# A nanobody against the helical face of a tetratricopeptide repeat protein

Let's begin with the surface our binder covers. It belongs to a bacterial tetratricopeptide repeat protein and is built almost entirely of helices, with glutamates and arginines set among aromatic and aliphatic side chains.

Here is the target: MTTFETLAERYERGVTFFEARDYITAAELLGTVSAEEPGNLAVRMLLARAYYHSAQLGRAEQELRKAVEQDPSDAYAHLLLGRTLQRQSRHGEGQGHLRLAAALSGEAAYAAFAP

And here is the starting nanobody: EVQLVESGGGVVQPGGSLRLSCAASGFTISSYFMYWYRQAAGIERELIASIGPTGLTFYADSVKGRFTISRDNSENTMYLQMNSLRAEDTGLYYCVKSPGNYPLDEEEEPLAHWGQGTLVTVSS

Numbering runs sequentially along each chain, not by an antibody scheme. Every structure and outcome you will meet is computed, not measured in a laboratory.

The binder's CDR1 and CDR2 loops face the target helix carrying E12, V15 and E19, while CDR3 stretches past target R49 and Y76 to F113. In each round, a script changes the best design so far, which we'll call the incumbent.

## CDR3 and the neighborhood of target E19

Round one is P110->K, at a CDR3 proline that only grazes target A109. With this change, predicted binding comes out about equal to the incumbent's, so we keep the starting design. The lysine lies against target F113, apparently to no net benefit.

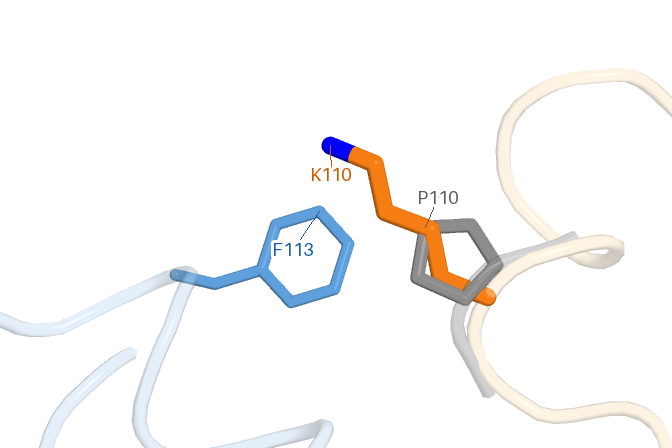
P110->K beside target F113, with the old side chain gray, the new one orange and the target's residues blue. Here and below, any dashes link polar atoms that lie close in one sampled model; some don't hold up in repeat predictions, and the text doesn't count them.

Next is Y35->D in CDR1, where the tyrosine hydrogen-bonds to target E19. In the model, this appears to impair binding severely, and no reliable placement of the binder emerges. Aspartate probably cannot replace the hydroxyl's bond, and it brings a negative charge toward a glutamate.

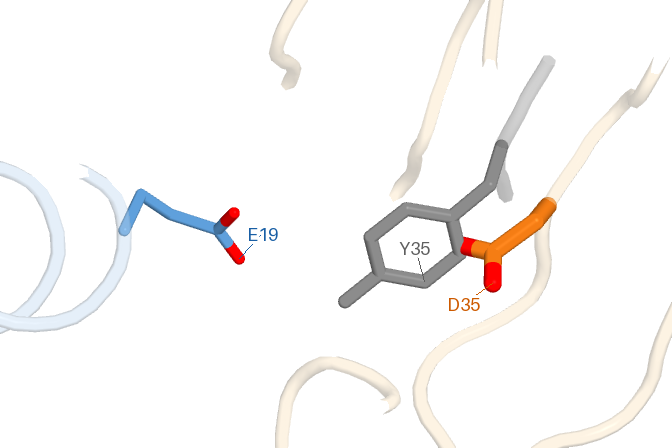
Y35->D, shown with target E19.

Now consider D105->R in CDR3. The aspartate rests against target F18 and H53, hydrogen-bonds to that histidine and forms a salt bridge with target R49. With arginine in place, the binder is predicted to outperform the incumbent, and we carry it forward.

The arginine still touches target F18 and H53, but now pairs with E19 and hydrogen-bonds to Y23 and the backbone of F18 and E19. Its reach may outweigh the cost of approaching the like-charged target R21. Meanwhile, binder E107 trades its salt bridge with target R83 for a hydrogen bond to H53, and binder P110 settles against target A112.

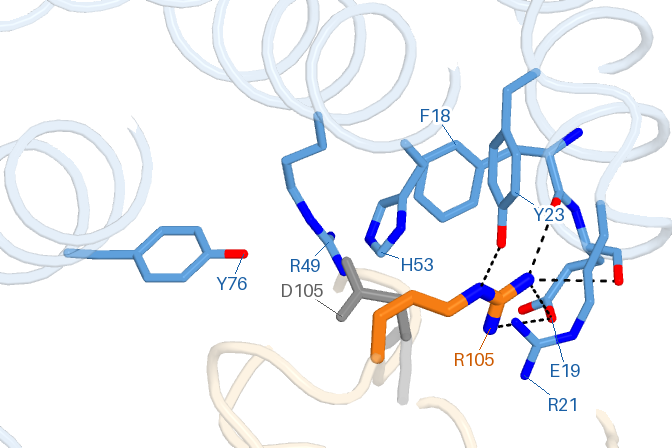
D105->R among target F18, E19, R21, Y23, R49 and H53.

Round four shortens a CDR3 acid with E108->D. The glutamate pairs with target R49 and leans on Y76. Introducing aspartate raises predicted affinity greatly, giving us a new incumbent. It keeps both contacts and adds a hydrogen bond to target Y76, although binder E106 loses its salt bridge with target R21. The shorter side chain may hold the same charge in a better position, with less flexibility to give up.

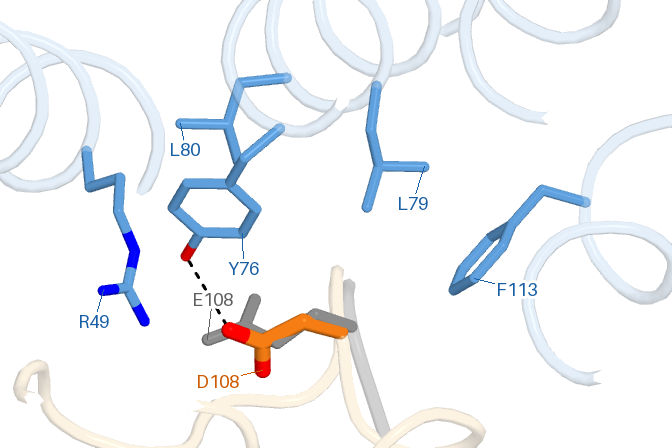
E108->D with target R49, Y76, L79, L80 and F113.

Over in CDR2, S50->Y replaces a serine that, in this incumbent, just brushes target E19. With tyrosine, computed binding comes out far weaker, and the binder's position becomes uncertain. A plausible reading is that there is no room for a ring so close to the helix.

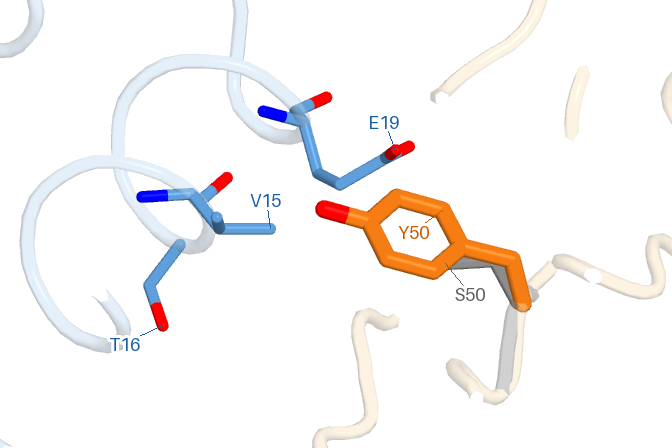
S50->Y laid onto the earlier design's pose, beside target V15, T16 and E19.

## Against target Y76 and F113

Round six returns to P110->K, with the proline now resting on target A112 and F113. This time the change appears to impair modelled binding. Lysine keeps only the F113 contact, while binder T54, R105 and E107 lose their packing on target E12, H53 and Y52, respectively. The proline may simply have more to lose in this version of the loop.

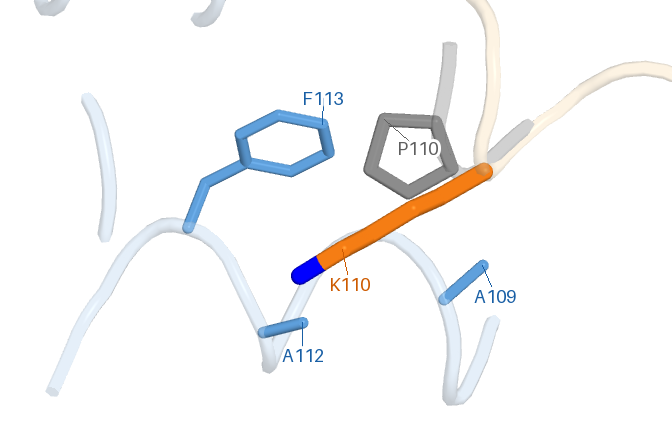
P110->K near target A109, A112 and F113.

What about Y102->E? This CDR3 tyrosine lies against target Y76. With glutamate in place, the binder is predicted to fall far short of the incumbent, and the model finds no dependable arrangement of the pair. A flexible, charged side chain is probably a poor substitute for a ring against an aromatic neighbor.

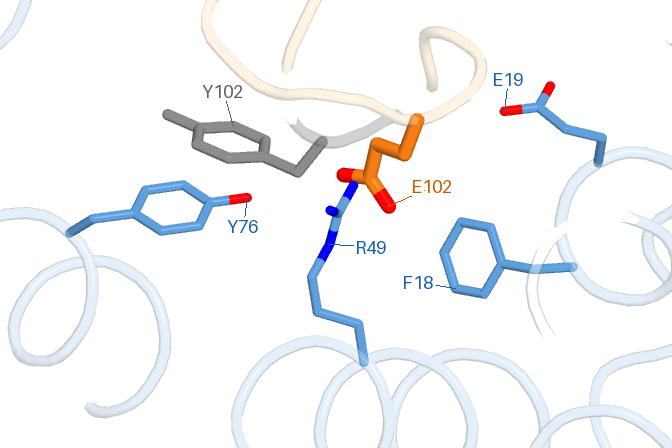
Y102->E laid onto the earlier design's pose, with target F18, E19, R49 and Y76.

Y102->G takes that same ring away from target Y76 and leaves no side chain. Introducing glycine lowers predicted affinity, though less than glutamate does. It only skims target R49. Binder L111 picks up contact with target Y76, but binder Y35 loses its hydrogen bond to target E19. Together, these rounds suggest that losing the ring is costly and that an acid adds to the cost.

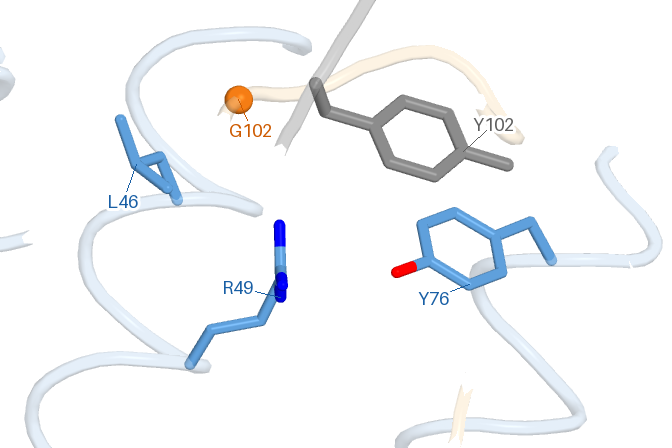
Y102->G with target L46, R49 and Y76.

Round nine, P110->I, puts a branched hydrocarbon where proline meets target A112 and F113. On the prediction, the binder plausibly binds worse. Like lysine in round six, isoleucine touches only F113, and binder E107 loses contacts with target R49 and Y52. Hydrophobicity alone seems not to reproduce the proline's fit in this incumbent.

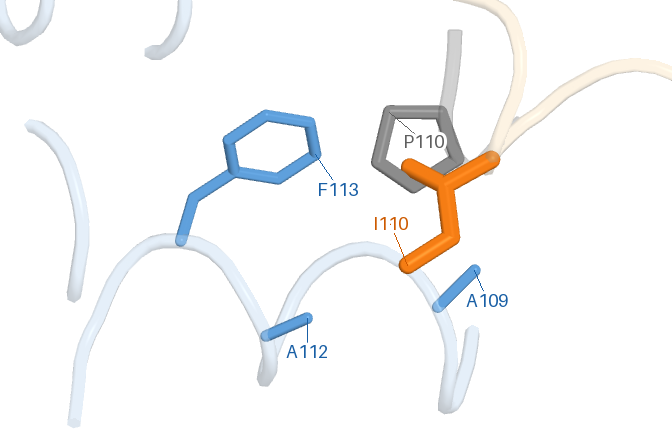
P110->I near target A109, A112 and F113.

## From target E12 across to R83

Back in CDR2, L56->A trims a leucine that covers target E12 and V15. With alanine, predicted binding comes out far weaker, with no trustworthy structure for the complex. A lone methyl group probably cannot reach the surface that leucine buries.

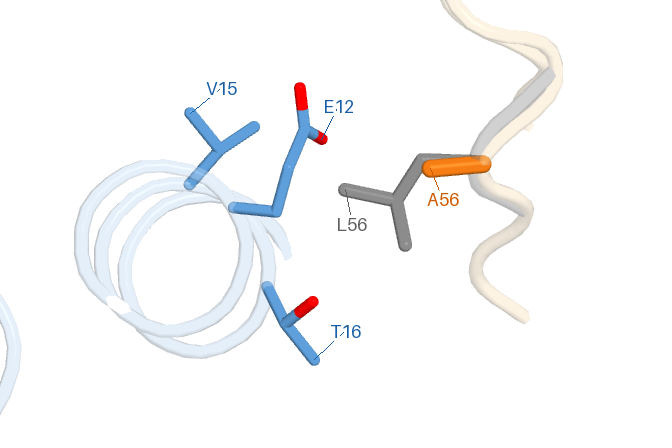
L56->A beside target E12, V15 and T16.

Next, D108->S replaces the aspartate that pairs with target R49 and both touches and hydrogen-bonds to Y76. The change appears to impair computed binding greatly. Serine makes no lasting contact, the binder shifts, and its Y102 comes away from target Y76. The carboxylate may therefore help hold the whole loop in register.

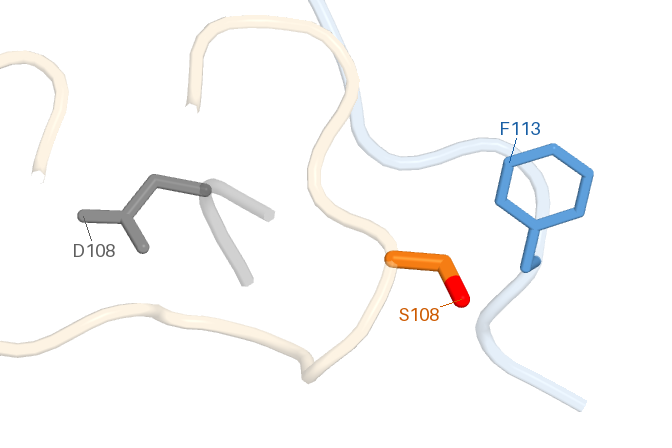
D108->S near target F113, with the old binder laid onto the new pose.

Round twelve combines F58->P + P103->E + D108->E + P110->L. In CDR2, F58 covers target E19 and A20. In CDR3, P103 nestles against target F18, E19 and L46, its backbone bonded to R49. Binder D108 holds target R49 and Y76, and binder P110 meets target A112 and F113.

With all four in place, the binder is expected to underperform the incumbent by a wide margin, and it cannot be placed with confidence. Losing an aromatic contact or pushing an acid toward target E19 could each hurt, but we cannot assign the blame to any one change.

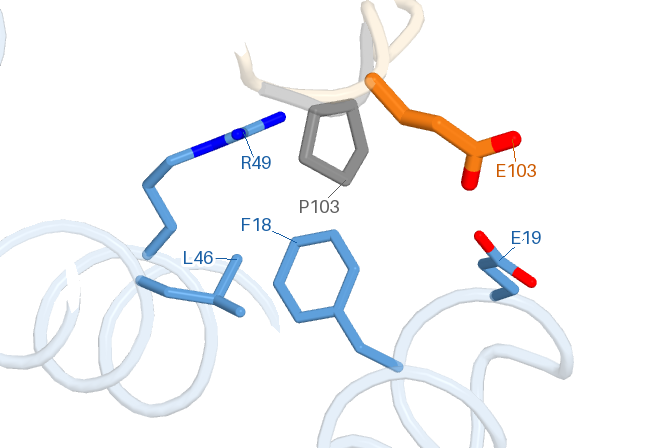
P103->E among target F18, E19, L46 and R49.

Now take E107->S. This CDR3 glutamate pairs with target R49, lies along Y52, H53 and R83, and hydrogen-bonds to H53 and, through its backbone, to R83. Introducing serine lowers the expected affinity. Of those contacts, only the backbone bond survives, presumably because serine lacks the length and charge that suit this basic patch.

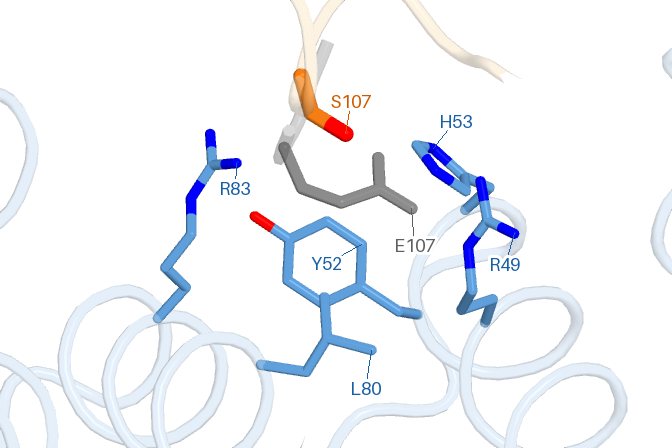
E107->S with target R49, Y52, H53, L80 and R83.

L56->N revisits the leucine over target E12 and V15 with a polar residue of similar size. By the model's account, the binder plausibly binds far worse, and no convincing complex emerges. Taken with alanine, this suggests that the position needs both bulk and a nonpolar surface.

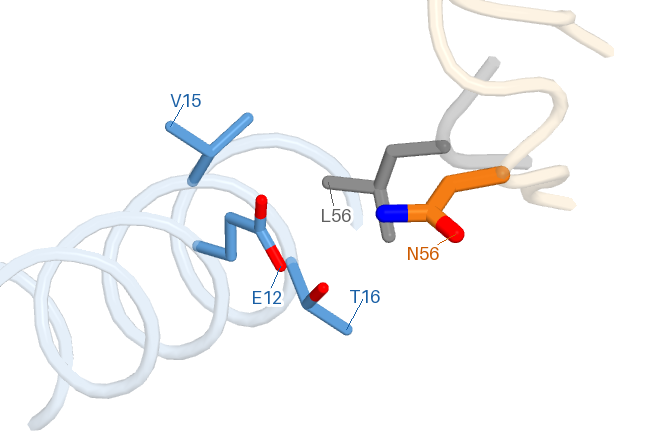
L56->N beside target E12, V15 and T16.

## Along CDR3 and out to CDR1

Round fifteen brings N101->P + R105->D + E109->R + P110->K, all in CDR3. Binder N101 and E109 have no steady partners. Binder R105 engages target F18, E19, Y23 and H53, close to R21, and binder P110 sits on target A112 and F113. With this set in place, the binder is predicted to outperform the incumbent, so all four go forward.

Binder P101 makes no stable contact, while the restored D105 pairs with target R49 and bonds to H53. Binder R109 sits near the like-charged target R21, and binder K110 now touches both target A112 and F113. Binder E106 regains its salt bridge with target R21, and binder E107 switches its own from target R49 to R83.

Notice that earlier rounds favor arginine at 105 and show no benefit from lysine at 110. The new proline might reshape the loop, but nothing isolates it, and the contacts alone do not explain the gain.

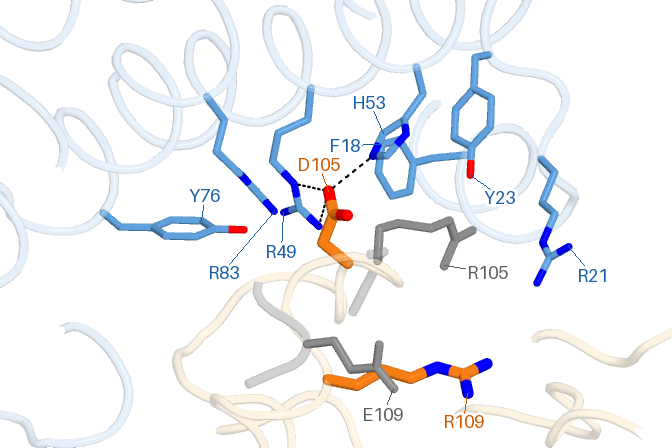
R105->D + E109->R with target F18, R21, Y23, R49, H53 and R83.

Then comes P103->Q, at the proline that fits against target F18 and L46 and bonds through its backbone to R49. Introducing glutamine sharply lowers predicted affinity. It keeps target L46 and R49 but loses F18. Binder Y102 finds target M45 and D74, yet binder F33 leaves target V15, and binder Y35 and S50 lose their bonds to target E19. The compact proline probably lets the other loops seat against the helix.

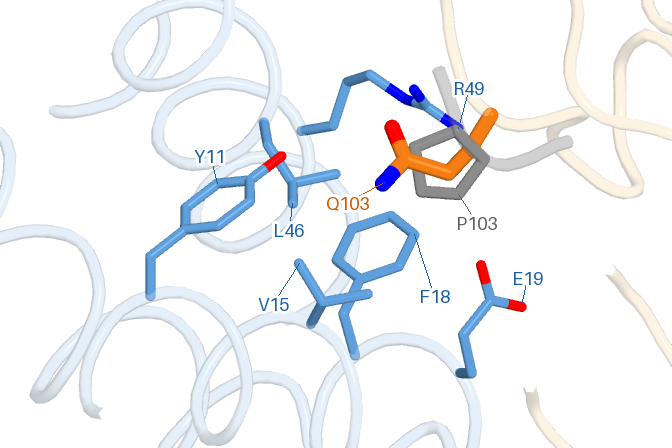
P103->Q among target V15, F18, E19, L46 and R49.

In CDR1, S31->D changes a serine with no persistent target contact. With aspartate, computed binding comes out about equal, and the incumbent stays. The new residue finds no steady partner either, which is probably why it matters so little.

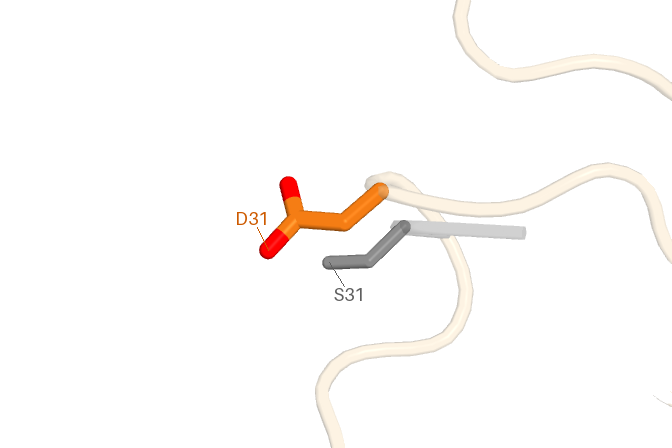
S31->D, with no target residue close enough to be drawn.

## The interface as a whole

The best design overall is the one from round fifteen, predicted to bind far better than the start. It carries N101->P + E108->D + E109->R + P110->K, with position 105 back at its original aspartate.

Here is its sequence: EVQLVESGGGVVQPGGSLRLSCAASGFTISSYFMYWYRQAAGIERELIASIGPTGLTFYADSVKGRFTISRDNSENTMYLQMNSLRAEDTGLYYCVKSPGPYPLDEEDRKLAHWGQGTLVTVSS

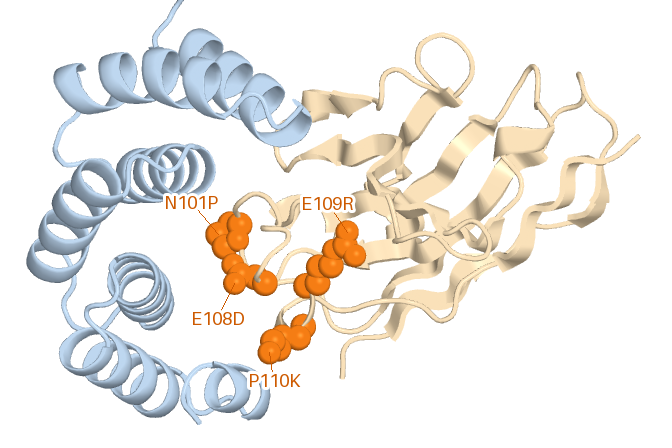
The whole final complex, with the target pale blue, the binder pale orange and side chains that differ from the start as orange spheres.

So what does this target want? Along its E12 to E19 helix, the predictions favor a sizable nonpolar residue at binder position 56, a hydrogen-bonding tyrosine at 35, a small residue at 50 and proline at 103. Binder F33 and F58 add aromatic packing, though neither is tested alone.

Across target R49, Y76 and R83, they favor an aromatic ring at binder position 102, glutamate at 107 and especially aspartate at 108, the largest predicted gain from a single change. Binder positions 105 and 110 seem to depend on the surrounding loop and are best judged together with it.

Finally, the predictions argue against acids at binder positions 35 and 102, a bulky ring at 50, a small or polar residue at 56, glutamine at 103, and removing the carboxylate from 107 or 108.